Designing a minibinder against a plant LYR motif protein

The target is a LYR motif containing domain-containing protein from flowering plants (Mesangiospermae); the sequence used here may be one domain of it.

Target sequence: MRGGLIWATADDLAKNRGRVLSLYRQILRSLNSPALPFSLAVRLQKKAEVRAMFMLGSEEQSLHNIQDLIDAAEYSLSVLRKGEIP

Starting minibinder, 93 residues: SSRAKLEALEAKVDQFMEDNKGIDWNDLKELRKMMKELGEVLEMIYDVKAGDELKEEANALIEKLIKFFKNVNKGPFFLHTWIMMRLRRLLRR

Here is the predicted structure of the unmutated complex.
């Protein structure tokens, strides 16, 4: 029966979707950090860019491409937390 | 043949770069289309590398794509990083 394989894939996607949403919120929050050398206008532009990126990512169905997205977001978040631009 | 697959791949990489050299990084519709085309190219590269015969030639094409993306404006904040991680991971295989 194929239901078990599809079910496991759906569970993996749901888990990664939750992680993606968490990273999305953390990155948006980090863009408000005073350690970043952004004017208000630049800050708003960068937030719009992040929203577009996660909108593109939400269309992704490949687990390994979603995992690459997570890795890219984690890297970018770590750089932002250092007060740097990724 | 493996050589024929490589030649088709080389043409596809050149077509991709030509189609996207003037892409508007503020246009989500253009970016979505570019990301789909890139996915198709990367699947072709994976197929050639899985054959093992022309791995170095396939890697040269990955490097060409890496150089292409280094030469454009970065685009939305971490889309470039995502693209580069995909390319570099494929290169290491």
């Amino acid at each position: 029966m194929r239901g078990g394989l599809i079910w496991a894939t759906a569970d993996d996607l749901a888990k990664n979707r939750g992680r993606v949403l968490s990273l999305y919120r953390q990155i948006l929050r980090s863009l408000n950090s005073p350690a970043l050398p952004f004017s208000l206008a630049v800050r708003l532009q960068k937030k719009a860019e992040v929203r577009a990126m996660f909108m593109l990512g939400s269309e992704e169905q490949s687990l390994h491409n979603i995992q690459d997205l997570i890795d890219a977001a984690e890297y970018s978040l770590s750089v932002l937390r250092k007060g740097e631009i990724p | 043949s493996s050589r024929a697959k490589l030649e088709a791949l080389e043409a596809k990489v050149d077509q991709f770069m030509e189609d996207n050299k003037g892409i508007d990084w503020n246009d989500l519709k253009e970016l979505r289309k570019m990301m789909k085309e890139l996915g198709e190219v990367l699947e072709m590269i994976y197929d050639v590398k899985a054959g093992d015969e022309l791995k170095e030639e396939a890697n040269a094409l990955i490097e060409k794509l890496i150089k292409f993306f280094k030469n454009v404006n970065k685009g939305p904040f971490f889309l470039h990083t995502w693209i580069m991680m995909r390319l570099r991971r494929l290169l290491r295989r």

The site is mostly helical. It combines nonpolar target residues, including V50, M53, L56 and A72, with the acidic E49, E59, D68 and D71. The binder faces it mainly with its second and fourth helices.

All structures and binding effects described here are predicted, not measured. Each design is made from and compared with the best so far, called the reference, which is initially the starting minibinder. Mutations always belong to the binder.

1. R89->M changes a helix 4 arginine that forms salt bridges with target D68 and D71. The design scores below the reference and is set aside. No reliable binding arrangement emerges, but a likely cost is that neutral methionine cannot pair with either aspartate.

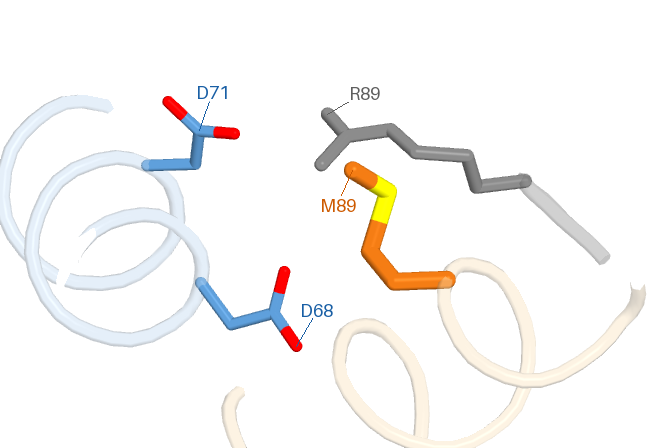
R89->M near target D68 and D71, with the old side chain gray, the new one orange and target residues blue. Each close-up shows one of several predicted models, with close polar atoms joined by dashes; the discussion ignores those that don't recur across predictions.

2. L31->R and T81->L come together. Binder L31, in helix 2, grazes target L56, while T81, in helix 4, rests on target A72. The pair gives a poorer predicted binder and is dropped. The arginine finds no steady partner, the leucine meets target Y75 and S76, and the binder shifts, its F78 leaving target M53, F54 and L69. Extra bulk at position 81 may displace the helix, though neither mutation is isolated.

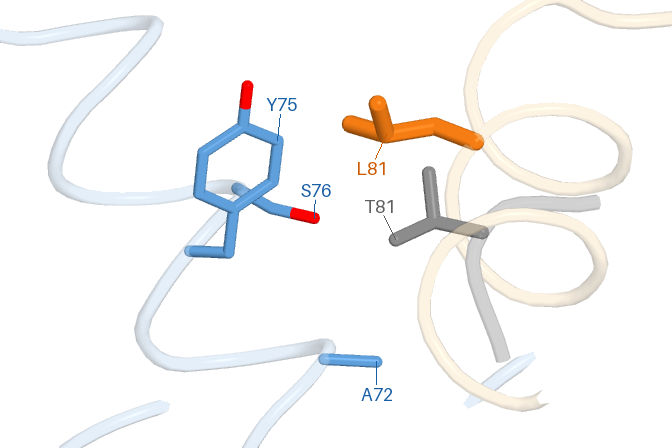
T81->L with target A72, Y75 and S76.

3. T81->A shortens the same threonine lying against target A72. This is predicted to be damaging, so threonine stays. Alanine only brushes target A72, Y75 and S76, and binder F78 again leaves target M53, F54 and L69. Threonine may be about the size needed to seat this part of the helix.

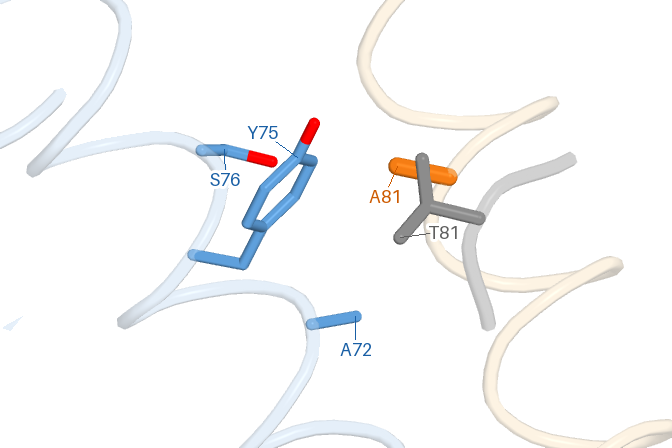
T81->A with target A72, Y75 and S76.

4. R32->H replaces a helix 2 arginine that lies against target L56 and forms a salt bridge with target E59. The result scores far below the reference, which stands. The complex cannot be modelled with confidence. Histidine, shorter and mostly neutral, probably supplies neither the reach nor the charge for that bridge.

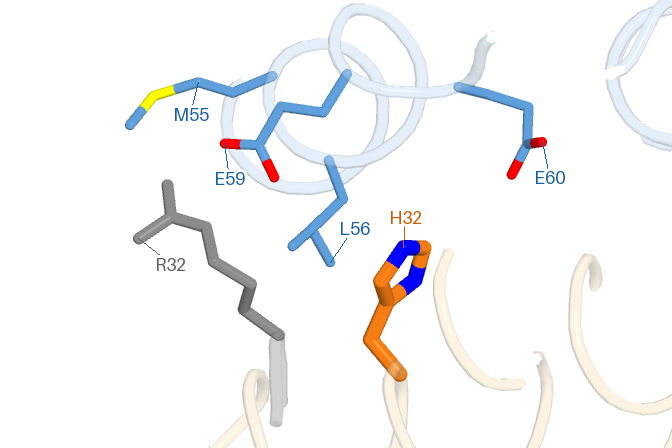
R32->H laid onto the reference pose, with target M55, L56, E59 and E60.

5. W82->N and R86->Y alter successive turns of helix 4. The tryptophan contacts target M53, G57, D68 and L69 and hydrogen-bonds to the backbone of target N65; the arginine touches N65 and D68. This design is expected to be a much weaker binder and is discarded. Its placement is uncertain. Losing the broad indole ring is a plausible cause, but the tyrosine may also contribute.

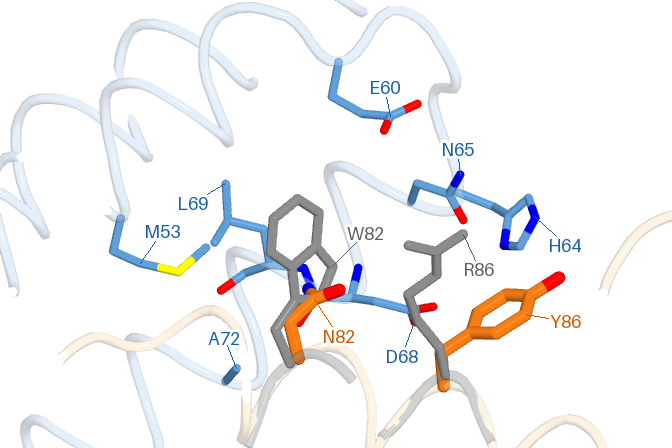
W82->N and R86->Y laid onto the reference pose, with target residues including M53, N65, D68 and L69.

6. R86->L changes only the arginine beside target N65 and D68. By the score it is inferior, and arginine is retained. Again no dependable arrangement is found. A long, positive side chain presumably suits this polar, acidic patch better than leucine does.

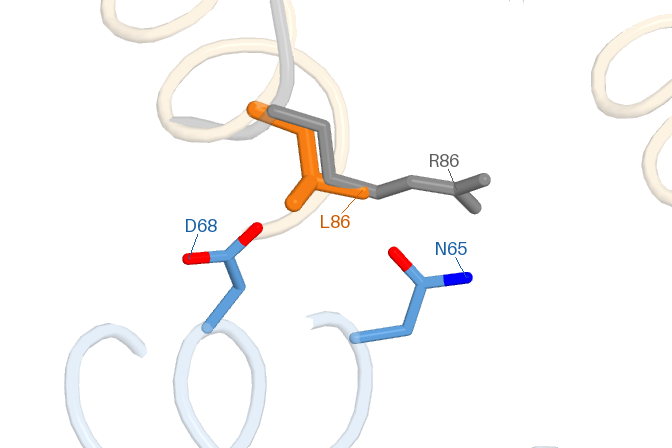
R86->L laid onto the reference pose, with target N65 and D68.

7. F78->L removes a helix 4 ring nestled among target M53, F54, L69, A72, A73 and S76. The mutation is predicted to be tolerated, with no real gain, so the reference is unchanged. Leucine contacts target V50, M53, F54 and A72, suggesting that a nonpolar side chain can serve here without being aromatic.

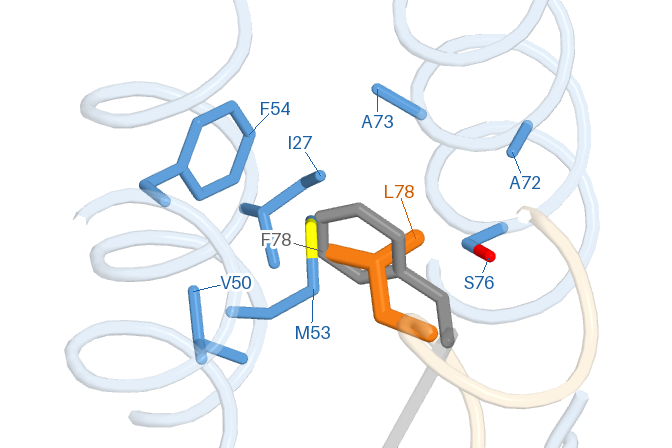
F78->L with target residues including V50, M53, F54 and A72.

8. R93->Q alters the binder's last residue, which has no steady contact with the target. The design scores far above the reference and takes its place. Glutamine only grazes target G4, so its contacts do not explain a gain this large.

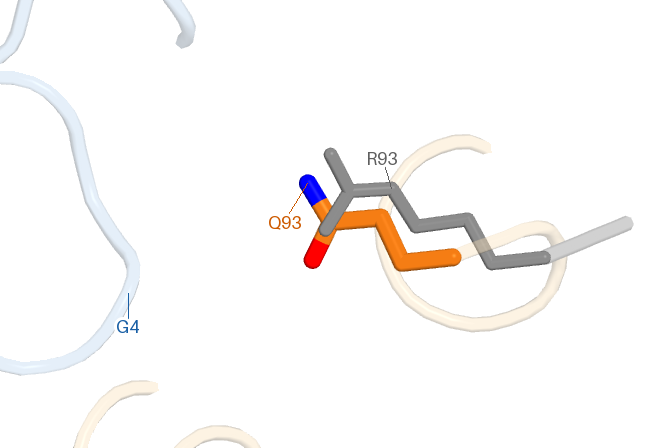
R93->Q with target G4.

9. F78->Y adds a hydroxyl to a ring that, in the current reference, touches target M53 and S76. A much poorer predicted binder results, and phenylalanine is kept. The model gives no trustworthy placement. Since leucine is tolerated on the earlier reference, the likely problem is fitting a polar hydroxyl into close, largely nonpolar surroundings.

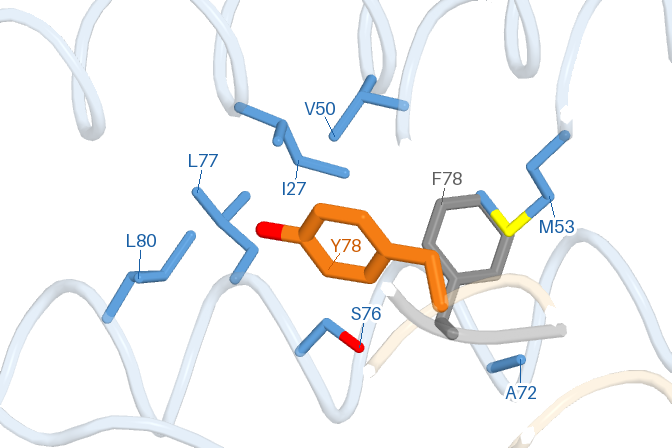
F78->Y laid onto the reference pose, with target residues including V50, M53, S76 and L80.

10. Y46->K replaces a helix 2 tyrosine resting on target G3. The design is expected to be a stronger binder and becomes the reference. Lysine makes only glancing contact with target N65. Elsewhere, binder L79 gains packing and a backbone hydrogen bond with target E49, while binder W82 loses its bond to N65. The benefit may reflect this resettling, or added positive charge near an acidic site.

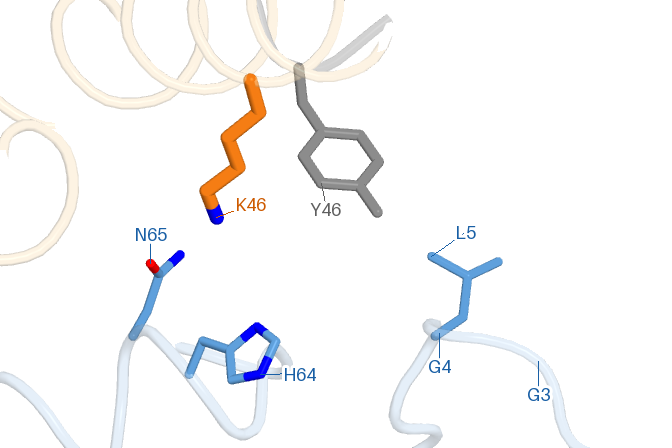
Y46->K with target G3, G4, L5, H64 and N65.

11. L31->I moves the branch point of a helix 2 side chain that now sits against target L56. It is predicted to be very damaging and is not carried forward. Isoleucine scarcely reaches L56, and binder W82 regains target N65 and D68 but leaves A72. Branching next to the backbone may suit the helix or its packing less well, although these modest contact changes hardly account for the size of the loss.

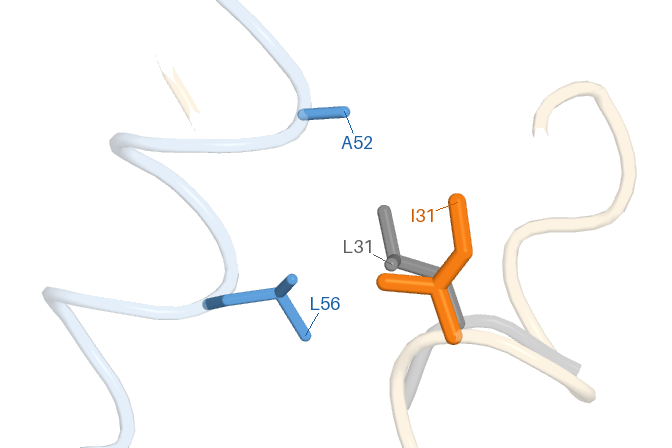
L31->I with target A52 and L56.

12. N73->A and P76->H change two loop residues ahead of helix 4. The asparagine has no lasting target contact, and the proline leans on target E49. Together they are predicted to be advantageous, and both enter the reference. Alanine also lacks a steady partner, and histidine just brushes E49. Binder L28 gains target A52 and binder W82 gains target E60 and D68, while binder R89 loses its bridge to target D71. The altered loop may let the helices settle better, but the credit cannot be divided.

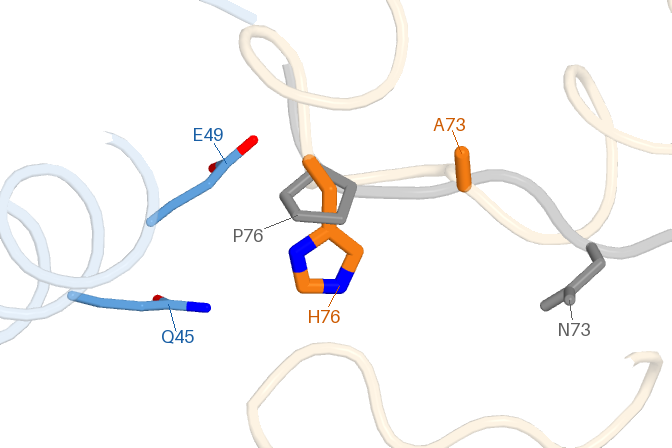
N73->A and P76->H with target Q45 and E49.

13. M85->H exchanges a helix 4 methionine lying across target D68, D71 and A72. The design scores about level with the reference and is not adopted. Histidine keeps D71 and A72, and binder R89 gains a hydrogen bond to target N65. This partly polar spot seems to accept either side chain.

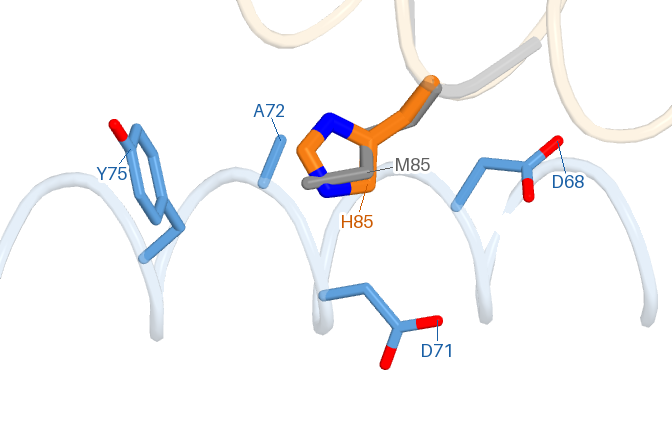
M85->H with target D68, D71, A72 and Y75.

14. F77->W enlarges a ring at the start of helix 4. The phenylalanine touches target Y75, S76, V79 and P86, and its backbone hydrogen-bonds to target E49. Predicted binding is essentially unchanged, and the reference stays. Tryptophan keeps all those contacts, so there appears to be room for a larger ring but little to gain from it.

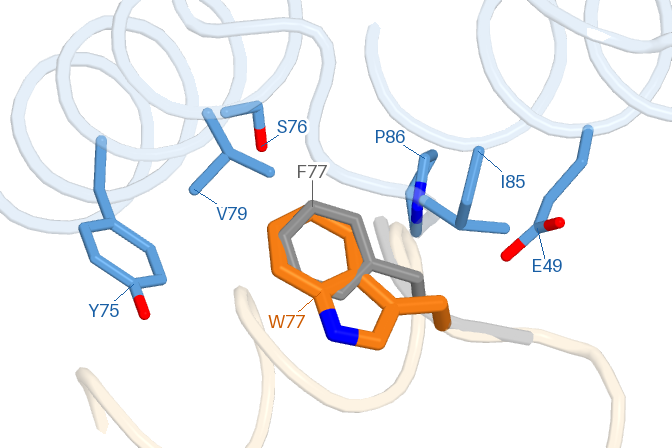
F77->W with target E49, Y75, S76, V79, I85 and P86.

15. F77->G and F78->D replace that same phenylalanine and its neighbour, which now contacts target K46, E49, V50, M53, S76 and L80. The design is far inferior by the score and is dropped. Glycine only skims target E49 and P86. Aspartate touches M53, forms a salt bridge with K46 and hydrogen-bonds to S76. These polar links apparently cannot repay the loss of two rings, though each mutation's share is unknown.

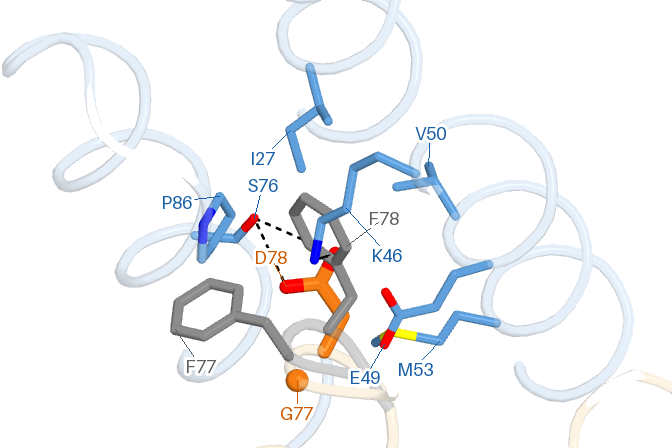
F77->G and F78->D with target residues including K46, E49, M53, S76 and P86.

16. F77->D and L79->V change the ring lying on target Y75, S76, V79 and P86, and a helix 4 leucine that contacts target E49 and M53. The combination scores far below the reference and is set aside. Aspartate bridges to target K46 and touches target I85, but sits close to the like-charged E49. Valine keeps M53 and loses the leucine's backbone hydrogen bond to E49. Lost packing and charge repulsion are both plausible causes, and the two mutations cannot be separated.

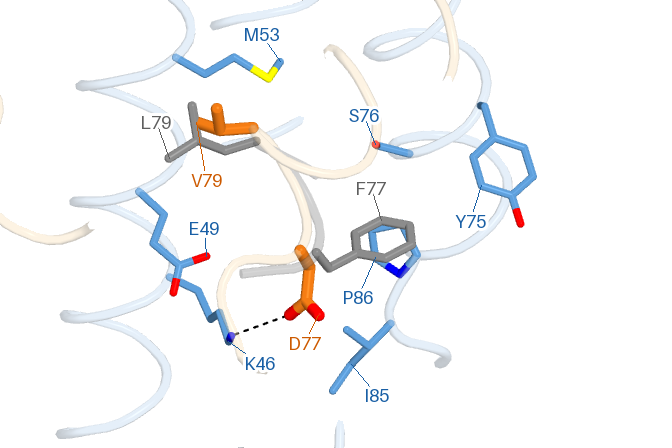
F77->D and L79->V with target residues including K46, E49, M53 and I85.

The best overall is design 12, which carries Y46->K, N73->A, P76->H and R93->Q. It scores far above the starting minibinder, and its interface is predicted with confidence.

Final sequence: SSRAKLEALEAKVDQFMEDNKGIDWNDLKELRKMMKELGEVLEMIKDVKAGDELKEEANALIEKLIKFFKNVAKGHFFLHTWIMMRLRRLLRQ

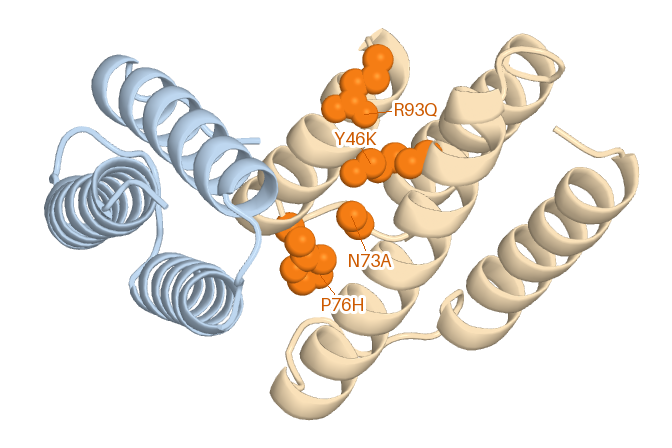
The final complex, with the target pale blue, the binder pale orange and side chains that differ from the start as orange spheres.

For this target, the predictions favor a nonpolar core on binder helix 4. Position 77 accepts phenylalanine or tryptophan, and position 78 phenylalanine or leucine. Binder L79 and W82 both cover target M53, although each is varied only alongside another mutation. The backbone of binder residues 77 to 79 hydrogen-bonds to target E49. Threonine is preferred at position 81, against target A72, while position 85 takes methionine or histidine. On helix 2, L28 covers target A52, M55 and L56, and position 31 favors leucine.

Around that core, the predictions favor arginines facing the target's acids: binder R32 with E59, R86 with E60, and R89 with D68. They also favor binder K46, Q93 and the A73 and H76 pair, despite little direct contact. They disfavor replacing those three arginines with shorter or neutral residues, tyrosine at 78, isoleucine at 31, alanine at 81, and combinations that trade the rings at 77 or 78 for aspartate or glycine.